Designing a minibinder against a Veillonella DUF600 family protein

The target, a DUF600 family protein from Veillonella, had this sequence: MKNVLKNIFRKTKKEIDSSEVDNTAQEDLLNKESLDVDMEAWHTHTNDLIKQSATVLYQMIDSEDWDVMLLHGVPTEESVDCRFYYINLEGTVYSGQLLSNPGINLDNYIEGTMDMAQCIRALYMHFKSGKMQTPSSITITVTNEGKVEVNLGYDEGISDTNSYFEAYEINKFTHLIK

The starting binder, 76 residues long, was: MKKLKSVGFRFKIKNFEKAKESFEKFLEALDKGDYDEIKNLKDSGYFIPYLPFDGEEEELKLIEELREIIKKIRKK

A model of the two together, with the target as the first chain:
Amino acid sequence: MKNVLKNIFRKTKKEIDSSEVDNTAQEDLLNKESLDVDMEAWHTHTNDLIKQSATVLYQMIDSEDWDVMLLHGVPTEESVDCRFYYINLEGTVYSGQLLSNPGINLDNYIEGTMDMAQCIRALYMHFKSGKMQTPSSITITVTNEGKVEVNLGYDEGISDTNSYFEAYEINKFTHLIK
Amino acid sequence: MKKLKSVGFRFKIKNFEKAKESFEKFLEALDKGDYDEIKNLKDSGYFIPYLPFDGEEEELKLIEELREIIKKIRKK
């Protein structure tokens, strides 16, 4: 078994001592340092969320026959829709929440399903805090070599979630690399 | 290979405790074969299972597969 979780946790960043804000006569210099500290704290939090998400995904599958795990979520202010997939070492893609498929960790199924939704929610709120365009979808990808990626989508007007995910699945899994 | 048979879930995150409760009730209703409760839970909006449907036959097949989840969980 690869040390996927260990590699992920090695991305932990050092916290910056000067994150506190003091509203004194040095406000201009402290605002510059606070801006740098805010970006470093934001990156540290990003890495923490990525590590938490990778841990959650890793626990959904209890076999070693996997190459890539992928969680695709469609968050809104009120709800999270998500589907979890994995690709085995022979390049077969499975829905990781359909129990007739192999390798699903039954002991963790209920908790892990809910934890995945919370991971998508946490990332959604985190990227909104950056005052950037609000993502309509978030994808978390974990490889068996310990690589973790988060990708954002910007599809306007997702109104029929089943049709959206069906199109996503066709588009995504036709071009996979084994 | 044309169409991945996949399962997904919507959780109403602003009331996550009710969403969790509904998810657990949904799994219990699957175990009992209680279709009225399954429909009521889907209509409540706190938890919505998304199943690859092409009609009632596919919905029933997927519900039966989700019952396998419950049976395996309960045998532990």

The site combined a strand, helices and loops. Binder residues Phe9 and Phe11 paired through their backbones with Cys82 and Val80 of a target strand. Beside this, the binder's first helix lay against the target helix bearing Ile110, Thr113 and Met114, while its third helix approached the target's Leu99 and Tyr109.

All structures and binding effects described here were computed, not measured. Each variant was made from, and compared with, the best design so far, called the reference.

1. Ile13Met changed a binder loop residue that touched the target's Ser79 and Arg121 and shared a backbone hydrogen bond with Glu78. The variant was predicted to bind far more avidly than the starting design, and became the reference. Methionine kept those contacts and also reached Val80, Ala117 and Gln118. Its longer, unbranched side chain probably fitted better between the target's strand and helix.

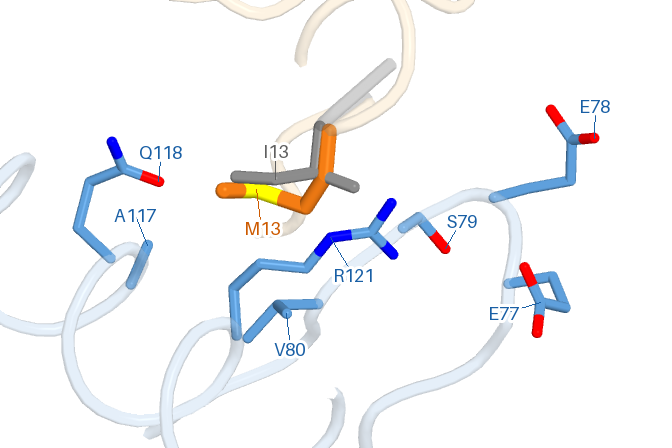
Ile13Met, with the old side chain in gray, the new one in orange and target residues, including Glu78, Val80, Ala117 and Arg121, in blue. In every panel, a dashed line is a polar contact in that particular model; the description keeps to bonds found in a majority of the models.

2. Val7Pro altered the loop before the binder's first strand, where valine touched the target's Gln97 and Leu98 and hydrogen-bonded through its backbone to Ser95. Following this edit, the binder was expected to hold the target much less tightly. Proline retained only Gln97, and the backbone pairing of binder Phe9 with target Cys82 was lost as well. The rigid ring may have distorted the approach to the strand.

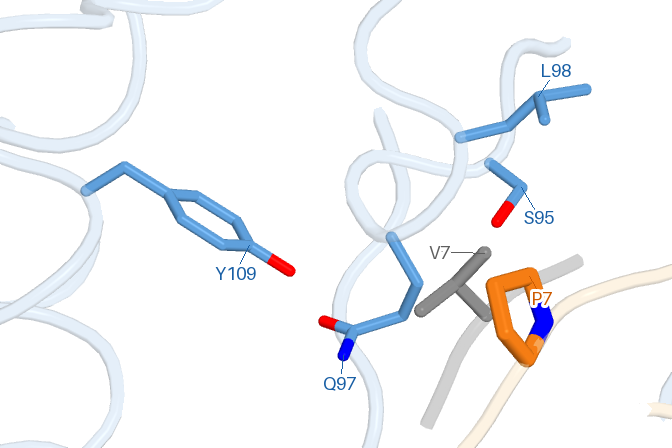
Val7Pro, shown with the target's Ser95, Gln97 and Leu98.

3. Val7Thr replaced the same valine, next to the target's Gln97 and Leu98, with a polar residue of similar shape. What followed for predicted binding was severe impairment. Threonine touched Gln97 and hydrogen-bonded to its backbone, but the Leu98 contact and Ser95 bond disappeared, as did a backbone bond from binder Lys14 to target Glu78. A hydroxyl was apparently a poor substitute for a methyl beside Leu98.

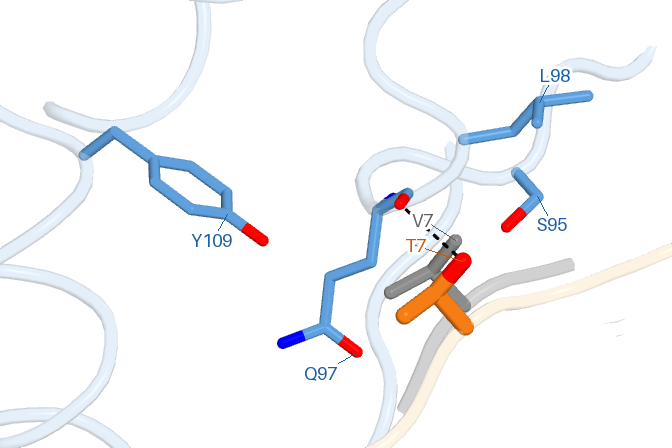
Val7Thr, with target residues Ser95, Gln97, Leu98 and Tyr109.

4. Met13Leu exchanged the methionine that touched the target's Ser79, Val80, Ala117, Gln118 and Arg121. Under this edit, computed affinity went down. Leucine stayed against the strand and Arg121 but missed Ala117 and Gln118, and neighbouring binder residues Lys14 and Phe16 lost contacts too. Reach and shape seemed to matter here beyond hydrophobicity alone.

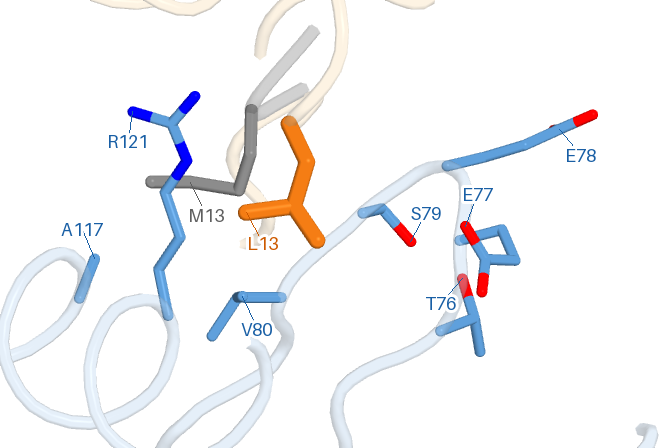
Met13Leu among the target's Glu78, Ser79, Val80, Ala117 and Arg121.

5. Tyr50Ile changed a residue of the binder's second strand that rested against the target's Asp81, Thr161 and Asn162. The variant was predicted to bind about as well as the reference, which was retained. Isoleucine gave up those contacts, and its backbone formed a hydrogen bond to Arg83. Either the ring contributed little or the new bond made up for it.

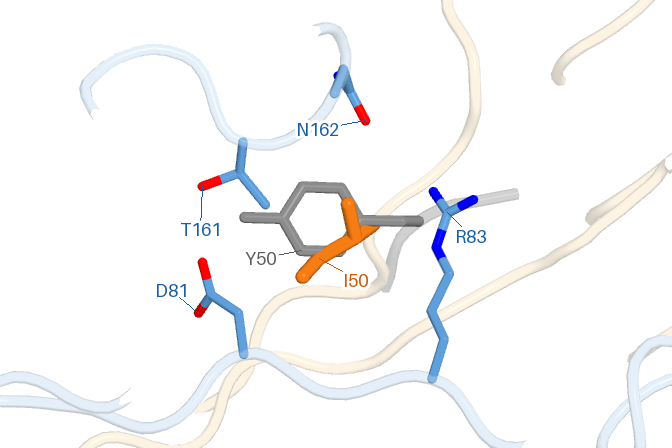
Tyr50Ile, shown with the target's Asp81, Arg83, Thr161 and Asn162.

6. Gly8Thr added a side chain in the binder's first strand, where glycine only grazed the target's Cys82, Arg83 and Gln97. With this edit, the binder was expected to bind more tightly, and it became the reference. Threonine met Asp81, Thr161 and Phe165 and hydrogen-bonded to Arg83, while binder Ser6 traded its bonds to Arg83 and Glu169 for one to Ser95. Threonine probably filled a partly polar gap, and its preference for strands may also have helped.

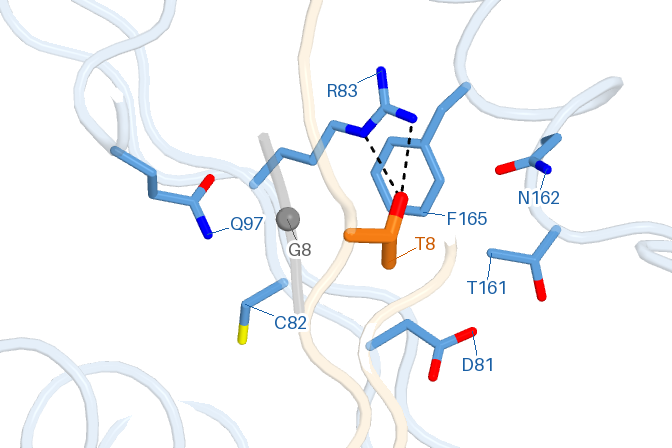
Gly8Thr, with the target's Asp81, Arg83, Thr161 and Phe165.

7. Leu66Gln put an amide in the binder's third helix, where leucine lay against the target's Leu98. The modelled consequence was a large impairment of binding. Glutamine still touched Leu98 and added a hydrogen bond to the Gln97 backbone, while contacts shifted around binder Met13. As at position 7, the new bond probably could not repay the cost of placing a polar group beside Leu98.

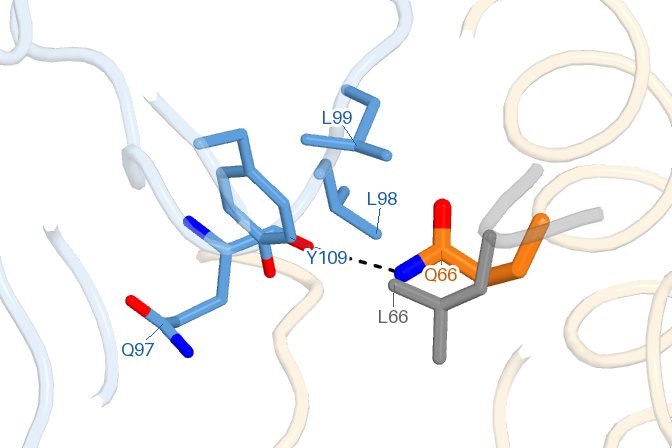
Leu66Gln near the target's Gln97, Leu98 and Leu99.

8. Phe16Lys replaced a ring in the binder's first helix that contacted the target's Ala117, Gln118 and Arg121. Predicted affinity fell. Lysine only brushed Met114 and Gln118, and binder Met13 shifted its contacts from Glu77, Glu78 and Ser79 toward the target helix. The ring probably both covered that helix and braced the methionine, and a positive charge may have been unwelcome near Arg121.

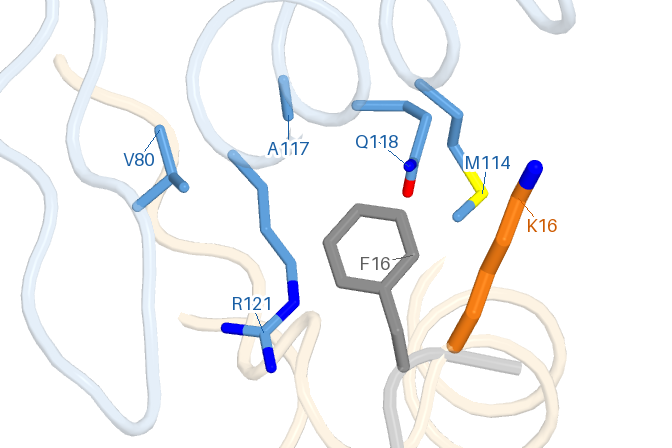
Phe16Lys beside the target's Met114, Ala117, Gln118 and Arg121.

9. Val7Pro was tried again, now with Thr8 in the reference and valine only lightly touching the target's Cys82, Arg83, Gln97 and Leu98. This variant was predicted to bind less avidly than the reference. Proline sat against Gln97 and Leu98, and binder Ser6 gained a backbone bond to Arg83. These contacts did not explain the decline, though backbone strain was again plausible.

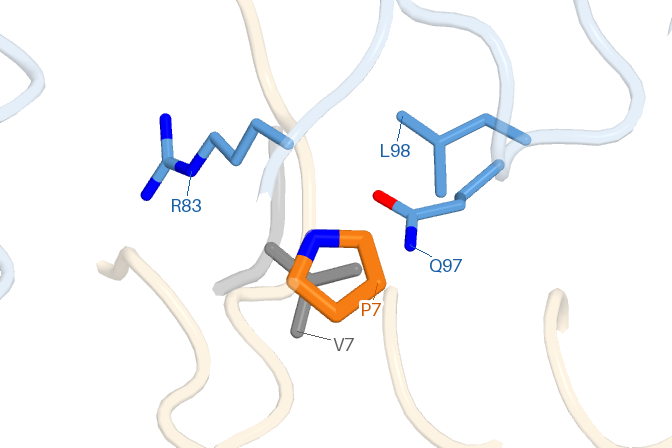
Val7Pro, shown with the target's Arg83, Gln97 and Leu98.

10. Met13Arg introduced a charge where methionine now touched the target's Glu77, Glu78, Ser79, Arg121 and Tyr124, with backbone bonds to Glu78 and Arg121. After this edit, binding was expected to be far weaker. The binder could not be placed reliably, so no new contacts could be read. Despite the nearby glutamates, the guanidinium group may have been too bulky, or too close to Arg121.

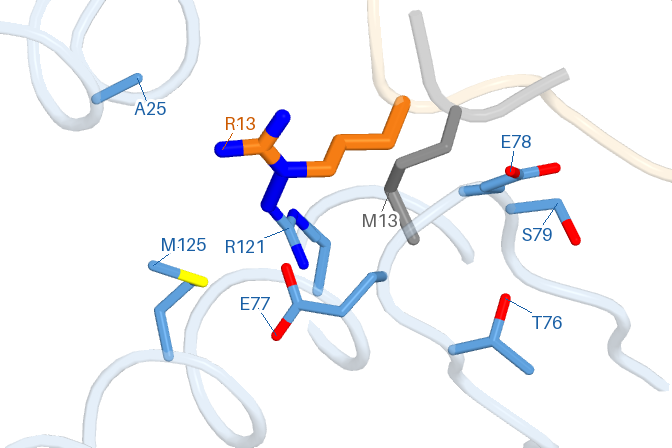
Met13Arg, with target residues Glu77, Glu78, Ser79 and Arg121.

11. Ile69Val removed a single carbon from a residue of the binder's third helix that nestled among the target's Leu98, Leu99, Ile104 and Tyr109. The result was a large loss of predicted binding. Valine kept Leu99 and picked up Leu106 but lost the others, while binder Glu65 and Lys72 parted from Leu98 and Leu99, respectively. The shorter side chain probably underfilled this hydrophobic patch and let the helix shift.

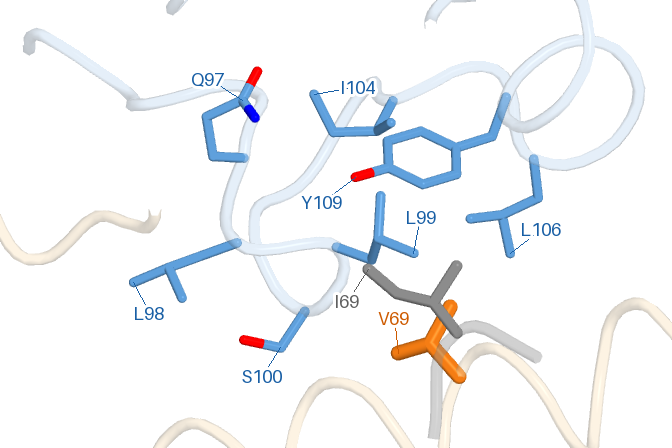
Ile69Val among the target's Leu98, Leu99, Ile104, Leu106 and Tyr109.

12. Arg10Tyr changed a residue of the binder's first strand that touched the target's Ser79, formed a salt bridge with Asp81 and hydrogen-bonded to Thr161. Under this edit, computed affinity dropped steeply. No dependable arrangement of the complex emerged. Tyrosine offered bulk and a hydroxyl but no charge, so loss of the salt bridge was a likely cause.

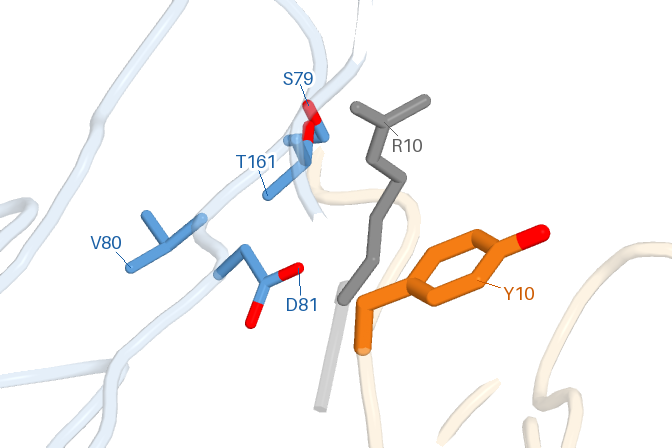
Arg10Tyr, shown with the target's Ser79, Asp81 and Thr161.

13. Phe23Leu shrank a residue of the binder's first helix that lay across the target's Ile110, Thr113 and Met114. The variant was predicted to bind far less avidly than the reference, and its position on the target was uncertain. Leucine preserved the hydrophobic character, which suggested that the size and flat face of the ring mattered between these helices.

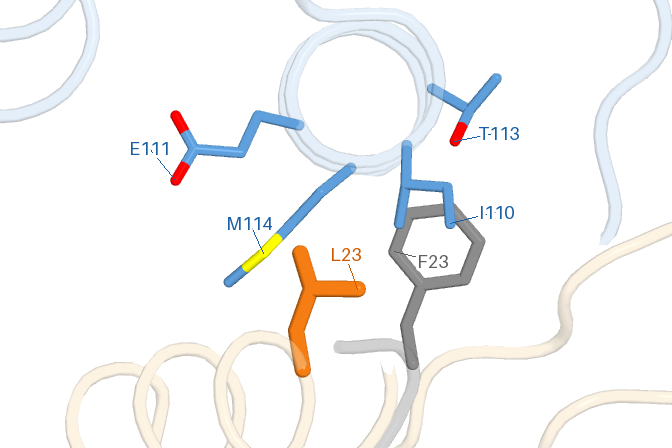
Phe23Leu next to the target's Ile110, Thr113 and Met114.

14. Glu65Lys reversed a charge in the binder's third helix, where glutamate touched the target's Leu98 and Leu99 and hydrogen-bonded to the backbone of Leu99 and Ser100. This binder was expected to bind much less tightly. Lysine made no lasting contact with the target, and the pairing of binder Phe9 with target Cys82 was also lost. The carboxylate had probably anchored the target loop by accepting bonds from its backbone NH groups, which lysine cannot do.

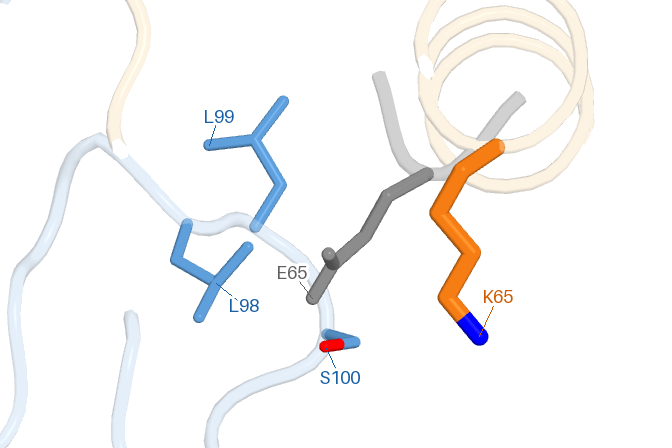
Glu65Lys beside the target's Leu98, Leu99 and Ser100.

15. Phe9Ile altered the binder strand residue whose backbone paired with the target's Cys82 and whose ring touched Thr113. What followed in the prediction was a severe weakening of binding, with no well-defined complex. Isoleucine suits strands and could in principle have kept the pairing, so the likelier problem was the space left by the ring.

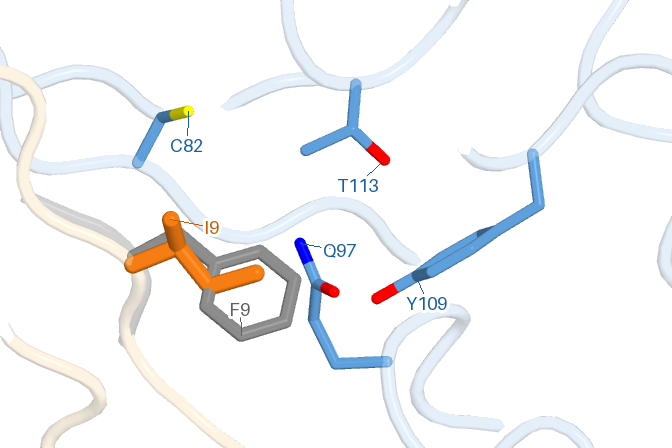
Phe9Ile, with the target's Cys82, Gln97, Tyr109 and Thr113.

16. Arg10Ser put a small polar residue in place of the arginine that engaged the target's Ser79, Asp81 and Thr161. Modelled affinity went down sharply, and the binder again had no reliable placement. A large and a small hydroxyl-bearing residue had now fared alike, pointing to a need for arginine's charge and reach at Asp81.

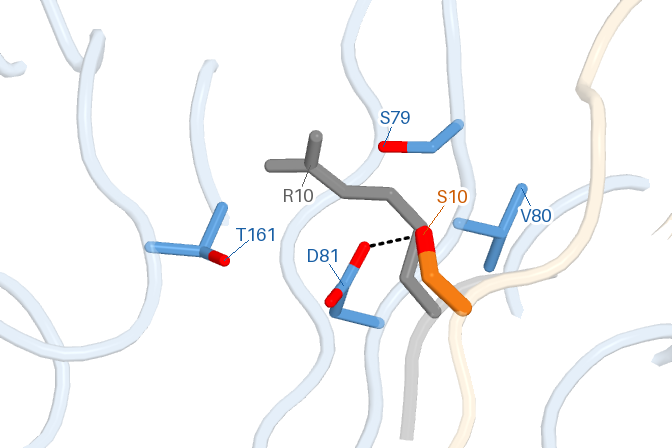
Arg10Ser, shown with the target's Ser79, Asp81 and Thr161.

17. Phe23Arg swapped the binder ring lying over the target's Ile110, Thr113 and Met114 for a long, charged side chain. The variant was predicted to bind much more weakly than the reference, and the complex could not be modelled with confidence. Taken with the leucine result, this suggested that the surface needed a side chain both large and nonpolar.

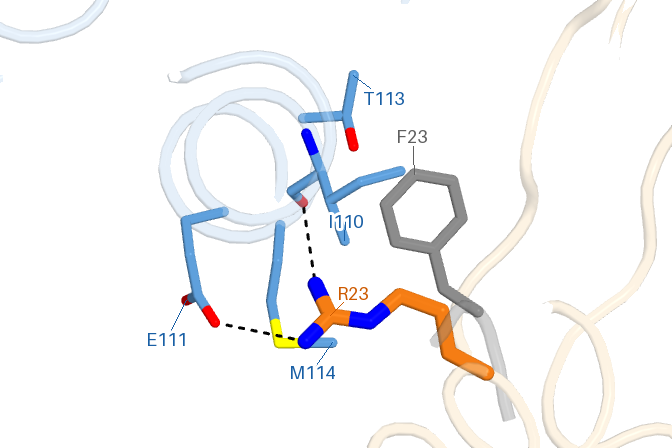
Phe23Arg near the target's Ile110, Glu111, Thr113 and Met114.

The best design overall was variant 6, carrying Ile13Met + Gly8Thr. It was predicted to bind far better than the starting design, through a confidently modelled interface. Its sequence was: MKKLKSVTFRFKMKNFEKAKESFEKFLEALDKGDYDEIKNLKDSGYFIPYLPFDGEEEELKLIEELREIIKKIRKK

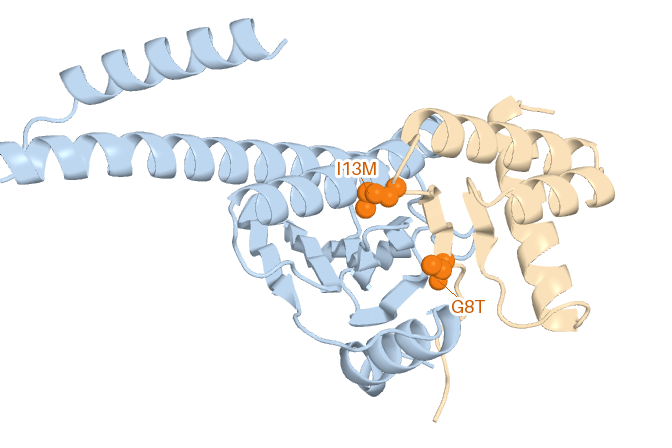
The final complex, with the target in pale blue, the binder in pale orange and the side chains that differ from the start as orange spheres.

Taken together, the predictions favored a binder that paired its backbone with the target's Glu78, Val80 and Cys82 and filled the space on either side. On the polar side, they favored binder Thr8 against the target's Arg83 and Phe165, and Arg10 bridging to Asp81. Toward the target helix, they favored aromatic rings at binder positions 9, 16 and 23 and a flexible methionine at 13. Around the target's Leu98 and Leu99, they favored nonpolar Val7, Leu66 and Ile69, with Glu65 bonding to the loop backbone. Position 50 tolerated isoleucine in place of tyrosine.

The changes to avoid, on these predictions, were proline at binder position 7, polar replacements at 7 or 66, positive charges at 13, 16, 23 or 65, and loss of the arginine at 10. Even conservative hydrophobic swaps at 9, 13, 23 and 69 were disfavored, suggesting that this target asked for a close fit in shape as well as the appropriate chemistry.